# Designing an antibody Fv against a DUF1858 protein

A phenylalanine on a target helix is the landmark of this site, with side chains from both antibody chains gathered around it. The target is a DUF1858 domain-containing protein from Syntrophotalea, and the sequence may cover just one domain. All structures and binding effects described here are computed, not observed in experiments.

Target sequence: MKKHIINGEMKIWDVIQDYPETYGIFRQFGYPDIRKGDTAVTSHFMKLRTAAHAYHIDLDKLLEALNDAIAGHDRGACATRH

Starting Fv: VH: QVQLQESGPGLVAPSQSLSITCTVSGFSLSESTVNWVRQPPGKGLEWLGMITSYGIIAYNSALKSRLSISKDNSKSQVFLKMNSLHTDDTARYYCARLTPDDFDYWGQGTTVTVSS VL: DIVLTQSPASLSASVGETVTITCRASGNIRGLIAWYQQKQGKSPQLLVYYASNLADGVPSRFSGSGSGTQYSLKINSLQPDDFGSYYCQHLISSPFTFGGGTKLEIK

The two are predicted to dock like this:
């Protein structure tokens, strides 16, 4: 079964702080740029599922893209075990 | 159990500064945003500002020049300061944890009267 | 800044009636609106979040609706406990302004 590290209950800001490689994916799916403007403040307390609904983003596709992007992160962390 | 409680001076003279402390329990300030809201007697709610879990601050545009918000995570306290008080600043002042997708929690509020 | 225009400012109604309070935003708030009830001398209490989700413990006779810039709070079968003031608030972007309020009085 495929593991989801990033889920819909996580806050947008926390995801990007923990996994900077995910920054561009949010923009690609149509979420406002969190580095600019007053809407950046909202990302500090908005959950992924809420943002997806508010911006008409398919949450399942967003979560898949985010988790795929960090798969290399996990592979990098596991590389020393081989 | 989540709680917020405001503590303020009660009576303050015009032109002086107001300082209110919000003490929180049941959640961490390093993980939550706290808002300040006031309500003049017989009037509506006015959002004053907020401080995020990571320390980003936003203010009401009309009051920004007189407001300062800060916090101390280790003491579970959020601070509101307002300079150059007018009688129009007489209000009940609340701190609240407000989110778009979860339960709100409000303090009981503290009344501040600005009078000579 | 997004301005919320709440109407009516005051309303008188009888027990058992249905009332509707409206909140119009000056820009698209994408459903990021909350509704509060405030009884005299008390802190505001959340009724509805995210336009249409009832907060826990709120009776089902309350409902929120709307999208874009137009939102409503509806109270079916008014009870004596429902009188007080009602406020909308948006949470799309700073500043997170409130509507002007609606005072609901029982006839």
């Amino acid at each position: 079964m495929k593991k989801h590290i990033i889920n819909g209950e996580m806050k947008i800001w926390d995801v990007i702080q923990d996994y900077p490689e995910t920054y561009g994916i949010f923009r690609q799916f149509g979420y406002p740029d969190i580095r600019k403007g007053d809407t950046a403040v909202t990302s500090h307390f908005m959950k992924l599922r809420t943002a997806a609904h508010a911006y008409h983003i398919d949450l399942d596709k967003l979560l898949e893209a985010l988790n795929d992007a960090i798969a290399g992160h996990d592979r990098g962390a596991c590389a020393t075990r081989h | 159990q989540v709680q917020l409680q405001e503590s303020g001076p009660g009576l303050v003279a015009p032109s002086q500064s107001l300082s209110i402390t919000c003490t929180v329990s049941g959640f961490s300030l390093s993980e939550s945003t706290v808002n300040w809201v006031r309500q003049p007697p017989g009037k509506g709610l006015e959002w004053l500002g907020m401080i995020t879990s990571y320390g980003i601050i936003a203010y009401n545009s009309a009051l920004k020049s007189r407001l300062s918000i800060s916090k101390d995570n280790s003491k579970s306290q959020v601070f509101l300061k307002m300079n150059s008080l007018h009688t129009d600043d007489t209000a009940r002042y609340y701190c609240a944890r407000l989110t778009p997708d979860d339960f709100d929690y409000w303090g009981q509020g503290t009344t501040v009267t600005v009078s000579s | 800044d997004i301005v919320l225009t709440q109407s009516p400012a005051s309303l008188s109604a009888s027990v058992g009636e249905t009332v509707t309070i409206t909140c119009r935003a000056s820009g698209n708030i994408r459903g990021l609106i909350a509704w509060y009830q405030q009884k005299q001398g008390k802190s505001p209490q959340l009724l509805v979040y995210y336009a249409s989700n009832l907060a826990d413990g709120v009776p089902s006779r309350f409902s929120g609706s709307g999208s874009g810039t137009q939102y409503s709070l509806k109270i079916n079968s008014l009870q004596p406990d429902d009188f007080g003031s009602y406020y909308c608030q948006h949470l799309i972007s700073s500043p997170f302004t409130f509507g002007g309020g609606t005072k609901l009085e029982i006839k």

Numbering is sequential along each chain, and binder residues are marked heavy or light. At the start, that phenylalanine, target F45, lies against heavy T33, M50 and P100 and light F96. On one flank, heavy Y54 meets target W13, D14 and H44. On the other, heavy D101, light Y50 and light R30 cover the stretch from target K47 to Y55. Each step modifies the best design so far.

## Step 1: light R30D/L32Y

In terms of predicted binding, light R30D/L32Y makes the binder far inferior to the starting design. In CDR-L1, light R30 rests on target A54 and Y55 and hydrogen bonds to the backbone of the former, while light L32 touches target M46. The variant cannot be placed reliably, so its contacts are unknown. Either the short, oppositely charged aspartate or the bulky tyrosine may suit this largely nonpolar patch poorly. Both substitutions are dropped.

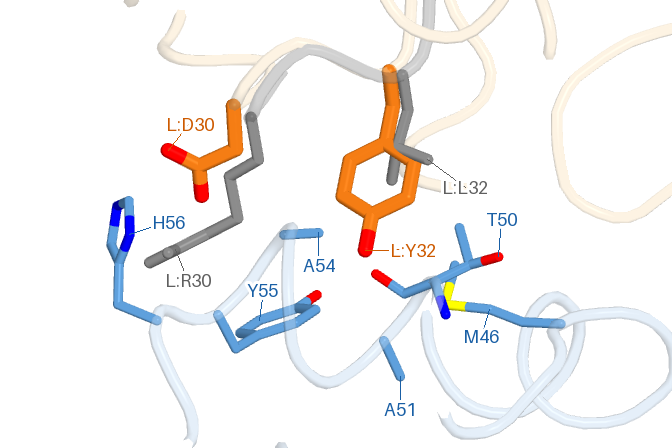
Light R30D/L32Y is laid onto the earlier design's pose near target M46, A54 and Y55, with old side chains gray, new ones orange and target residues blue. In every panel, a dashed line is a polar contact in that particular model; a bond that most other predictions lack is treated as absent in the text.

## Step 2: heavy I57T/F103E

The heavy I57T/F103E variant is predicted to bind more tightly than the starting design. Neither heavy 57 in CDR-H2 nor heavy 103 in CDR-H3 keeps steady contact with the target, before or after, so contacts do not explain the gain. Both become more polar, which might act indirectly through loop shape. The pair is carried forward.

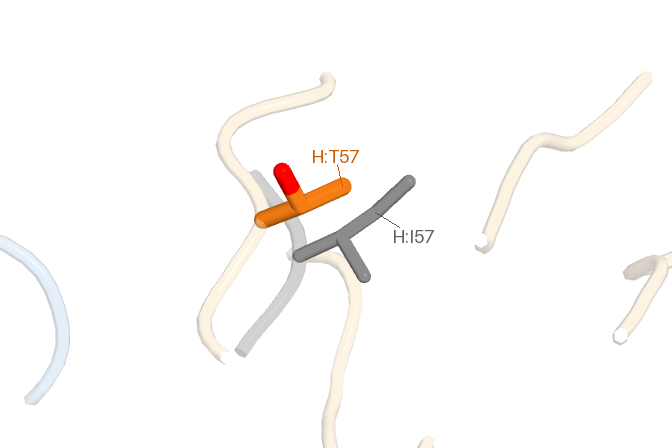
Heavy I57T is shown with no target residue close enough to draw.

## Step 3: heavy D101S and light S93A

If heavy D101S and light S93A are applied, binding is expected to go down. Heavy D101 in CDR-H3 lies against target K47 and T50 and hydrogen bonds to the threonine, whereas serine makes no lasting contact. Light 93 in CDR-L3 touches target D38 as either serine or alanine. Losing the aspartate's reach, and its charge beside a lysine, is the likelier cause, though it is not tested alone. Neither substitution is kept.

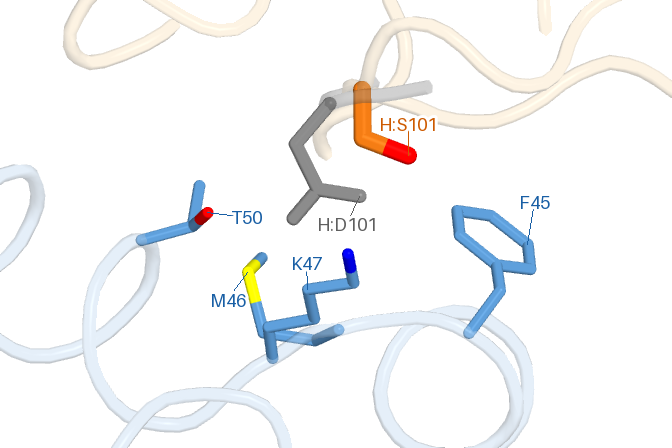
Heavy D101S is shown with target F45, M46, K47 and T50.

## Step 4: light R30Y/Y50T

For binding the target, light R30Y/Y50T is modelled as inferior to the best design so far. Light Y30 still leans on target Y55 but lacks the arginine's hydrogen bond to the target A54 backbone. In CDR-L2, light Y50 hydrogen bonds to that backbone and to target H53, while threonine only grazes target T50 and H53. It is probably too short to stand in for the ring and its distant hydroxyl, although either substitution could contribute. The pair is set aside.

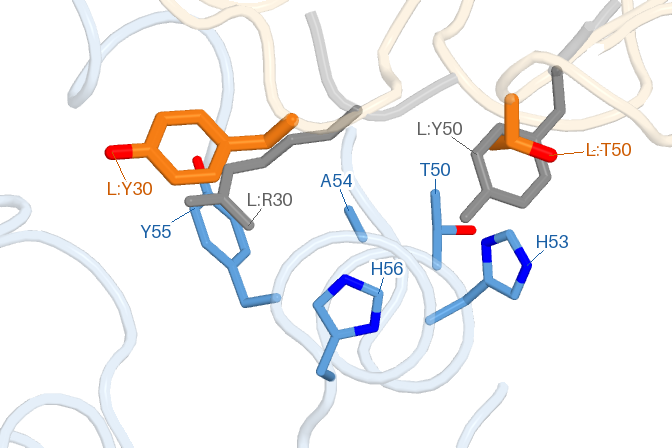
Light R30Y/Y50T appears beside target T50, H53, A54 and Y55.

## Step 5: heavy E31S

The heavy E31S variant is computed to bind about as tightly as the best design so far. The CDR-H1 glutamate only brushes target K11 in that design, and the serine hydrogen bonds to it through the binder's backbone. Such a bond needs no particular side chain, which may explain the indifference. The substitution is not adopted at this step.

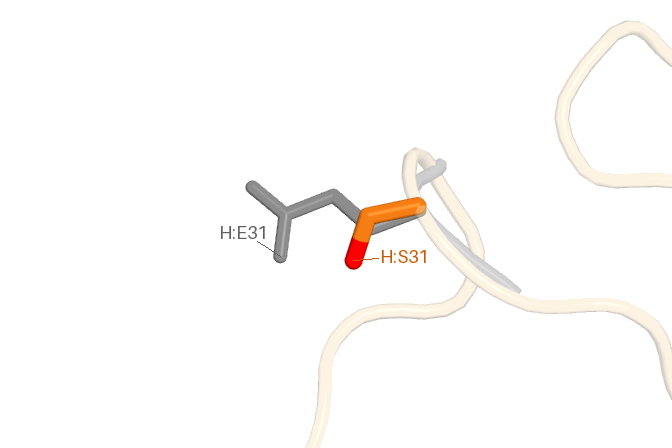
Heavy E31S is shown without target residues, none being near enough to draw.

## Step 6: heavy Y54L/A58M

With heavy Y54L/A58M applied, predicted binding falls steeply. In CDR-H2, heavy Y54 sits against target W13, Q17 and H44 and hydrogen bonds to target D14, while heavy A58 touches target V41. No dependable pose emerges for the variant. Leucine has neither the flat ring nor the hydroxyl, and methionine may be too large for the alanine's place, so either could be responsible. Both are discarded.

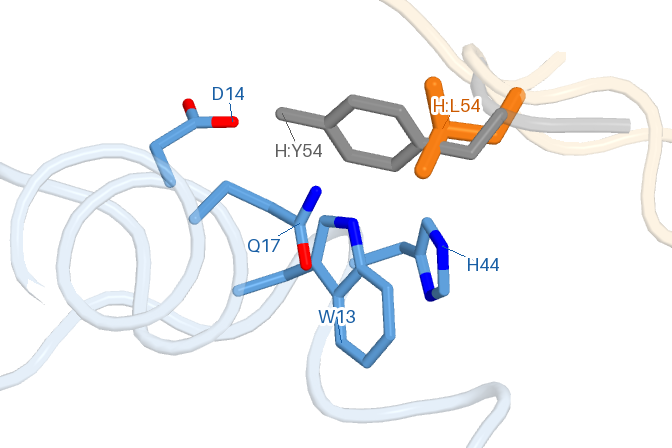
Heavy Y54L is shown among target W13, D14, Q17 and H44.

## Step 7: heavy I56L

In terms of predicted binding, heavy I56L leaves the binder on par with the best design so far. The CDR-H2 isoleucine skims target H44, and leucine settles against target V41 instead. This looks like an even trade between hydrophobic side chains of the same size. The isoleucine stays.

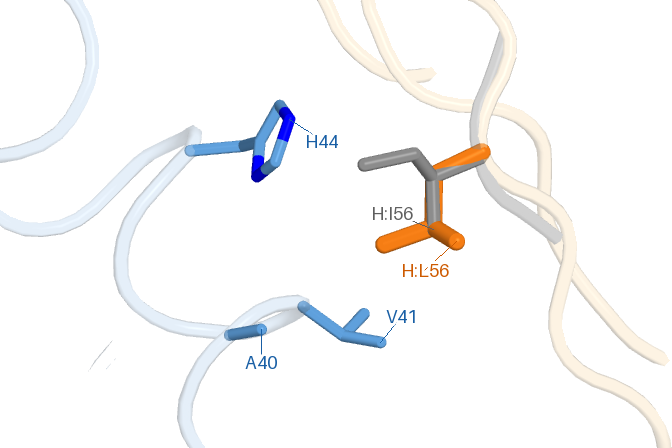
Heavy I56L appears with target A40, V41 and H44.

## Step 8: light I92N

The light I92N variant is expected to bind about as tightly as the best design so far. Light I92 in CDR-L3 hydrogen bonds through its backbone to target T42, which the asparagine hardly reaches. The bond from light R30 to the target A54 backbone also disappears. These losses do not account for the level result, but they suggest that neither bond is indispensable. The substitution is not kept.

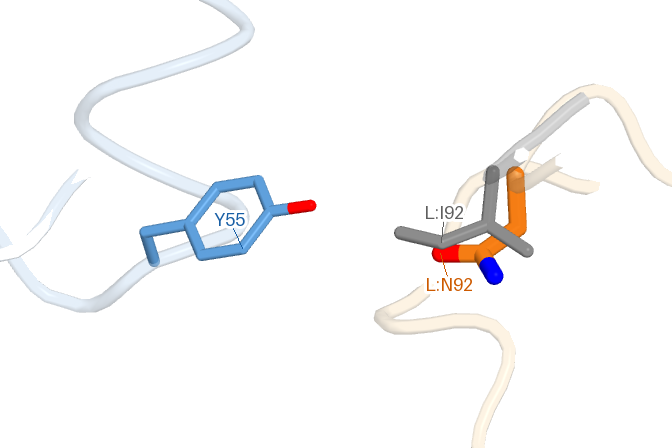
Light I92N is shown near target Y55.

## Step 9: heavy M50F/Y54F and light S93N

If heavy M50F/Y54F and light S93N are applied, computed binding drops sharply. Beforehand, heavy M50 in CDR-H2 presses on target V41 and F45, heavy Y54 hydrogen bonds to target D14, and light S93 touches target D38. The variant's placement is too uncertain to read contacts from. A rigid ring may not fit where the flexible methionine does, and heavy F54 lacks the hydroxyl for the aspartate, but the three effects cannot be separated. None is carried forward.

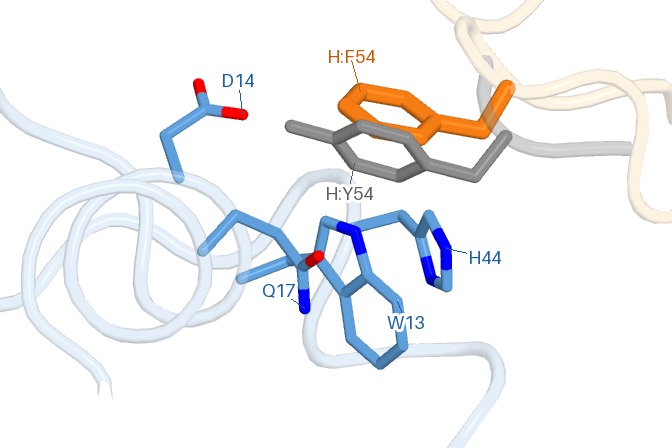
Heavy Y54F appears with target W13, D14, Q17 and H44.

## Step 10: light L91F

For binding the target, light L91F is predicted to make the binder superior to the best design so far. The CDR-L3 leucine makes only glancing contact with target T42, whereas phenylalanine packs against target F45. Contact between the two rings plausibly buries more hydrophobic surface. The gain comes even though heavy D101 loses its bond to the target K47 backbone and its packing against target T50. Light F91 is kept.

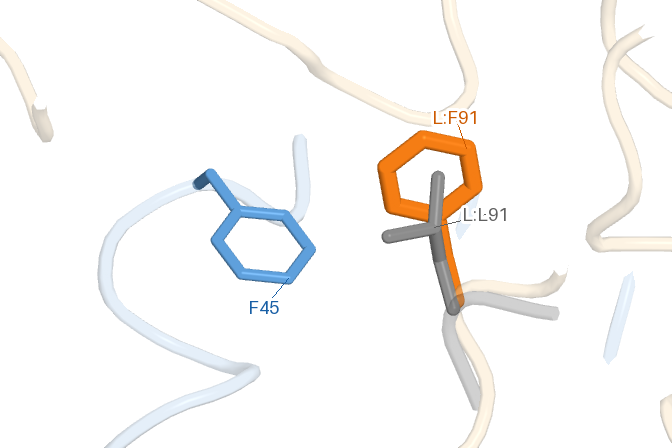
Light L91F is shown beside target F45.

## Step 11: heavy E31S/D104G and light I33V

The variant with heavy E31S/D104G and light I33V is modelled to bind more tightly than the best design so far. Here the backbone of heavy 31 bonds to target K11 both before and after. Heavy 104 in CDR-H3 and light 33 in CDR-L1 have no steady target contact in either form.

Elsewhere in CDR-H3, heavy T99 now meets target F45, and heavy D101 regains its packing against target T50. Glycine may let that loop settle differently, and the neutral result for heavy E31S alone points toward the other two substitutions without isolating either. All three are carried forward.

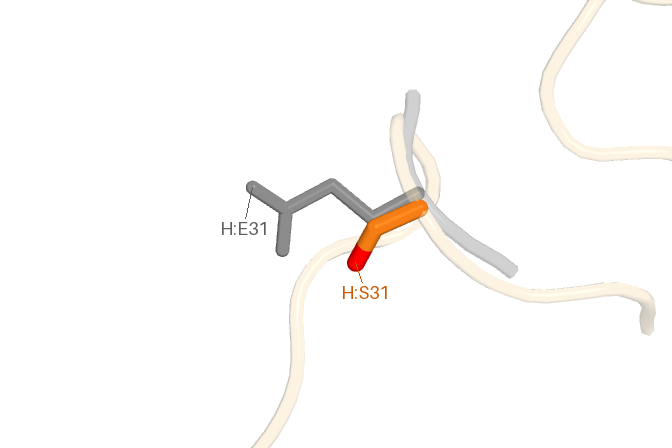
Heavy E31S is shown with no target residue within drawing distance.

## Step 12: heavy A58G and light F91D

With heavy A58G and light F91D applied, binding is expected to go far down. Glycine removes the methyl group beside target V41, and aspartate replaces the ring lying on target F45. The variant has no trustworthy pose. A charge next to that hydrophobic ring is probably costly, though the glycine may add to the loss. Both are rejected.

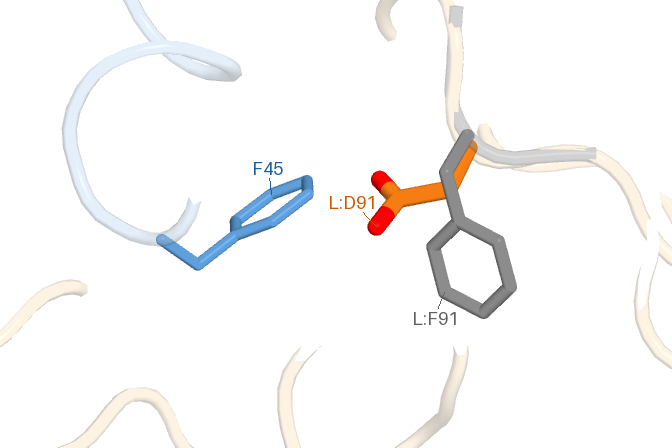
Light F91D is laid onto the earlier design's pose beside target F45.

## Step 13: heavy T99N and light I92Y/S94D

In terms of predicted binding, heavy T99N with light I92Y/S94D is inferior to the best design so far. Heavy N99 scarcely reaches target F45, where the threonine packs. Light Y92 keeps the backbone bond to target T42 and adds contact with target T39. Light D94, also in CDR-L3, touches target V41 but loses the serine's backbone-to-backbone bond with target D38, perhaps because the two acids repel. Heavy Y54 also slips off target H44. The losses seem to outweigh the new contacts, and the set is dropped.

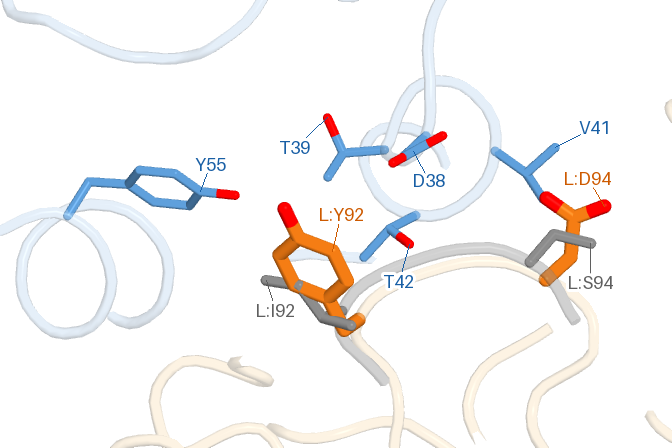
Light I92Y/S94D appears with target D38, T39, V41 and T42.

## Step 14: light F91I

The light F91I variant is predicted to bind far less tightly than the best design so far. Phenylalanine rests on target F45, while isoleucine only brushes target T42, F45 and M46. Heavy P100 also loses target F45, and light Y50 loses its bond to the target A54 backbone. Since leucine is also less favored here, the position appears to need an aromatic ring's reach and flat face as well as hydrophobicity. Light F91 stays.

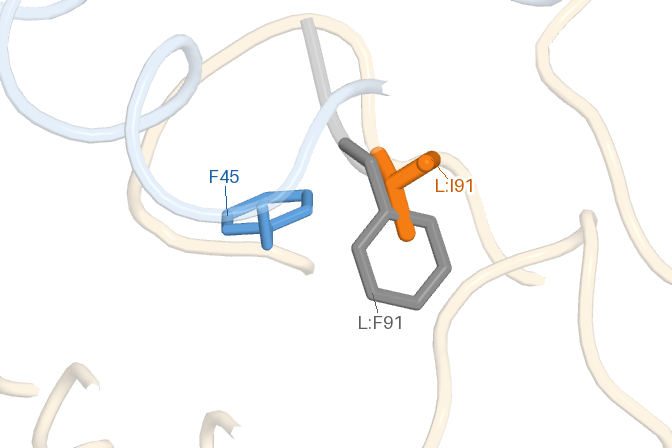
Light F91I is shown next to target F45.

## Step 15: heavy D101G and light Y50F/S94T

If heavy D101G and light Y50F/S94T are applied, modelled binding falls a long way. Glycine removes the side chain that engages target K47 and T50, and light F50 lacks a hydroxyl to offer the target A54 backbone. Threonine adds a branch where light S94 pairs with the target D38 backbone. The variant cannot be positioned with confidence, so lost polar anchoring is only a plausible explanation. None of the three is kept.

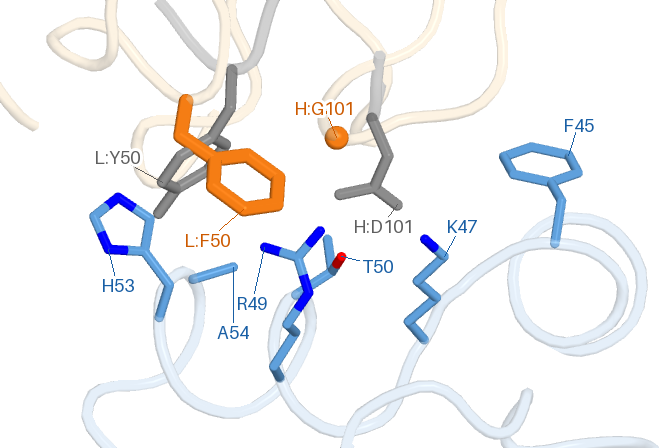
Heavy D101G and light Y50F appear with target K47, T50, H53 and A54.

## The resulting design

The overall best design comes from step 11 and carries heavy E31S/I57T/F103E/D104G and light I33V/L91F. It is predicted to bind far better than the starting Fv, and its interface is modelled with confidence.

Final Fv: VH: QVQLQESGPGLVAPSQSLSITCTVSGFSLSSSTVNWVRQPPGKGLEWLGMITSYGITAYNSALKSRLSISKDNSKSQVFLKMNSLHTDDTARYYCARLTPDDEGYWGQGTTVTVSS VL: DIVLTQSPASLSASVGETVTITCRASGNIRGLVAWYQQKQGKSPQLLVYYASNLADGVPSRFSGSGSGTQYSLKINSLQPDDFGSYYCQHFISSPFTFGGGTKLEIK

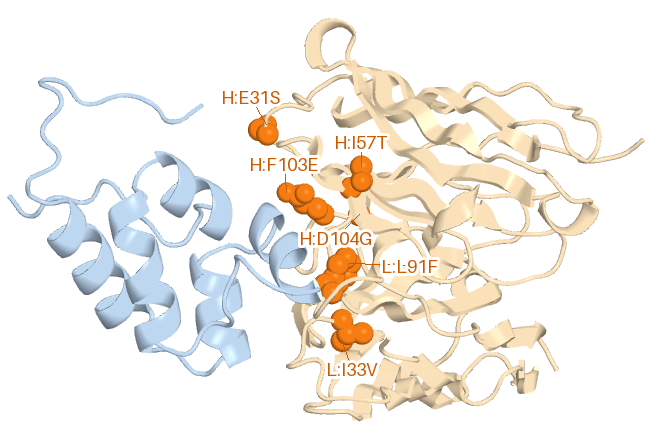
The whole final complex is shown with the target pale blue, the binder pale orange and the side chains that differ from the start as orange spheres.

## What this target wants from a binder

The predictions favor a largely hydrophobic enclosure for target F45, built from heavy M50, T99 and P100 and light F91 and F96. The clearest evidence is at light 91, where single substitutions put phenylalanine ahead of both leucine and isoleucine.

Around that core, they favor side chains that both pack and hydrogen bond: tyrosine at heavy 54 for target W13, D14 and H44, aspartate at heavy 101 for target K47 and T50, and tyrosine at light 50 and arginine at light 30 around target A54. Heavy A58 beside target V41 and light S94 beside target D38 are best left small. These preferences rest on combined substitutions and are less certain.

Heavy 31, heavy 56 and light 92 tolerate the replacements tried singly, and loop positions without target contact are worth exploring. The predictions argue against an aliphatic or charged residue at light 91, against shortening the polar anchors or removing their hydroxyls, and, more tentatively, against added bulk at light 32, heavy 50 or heavy 58.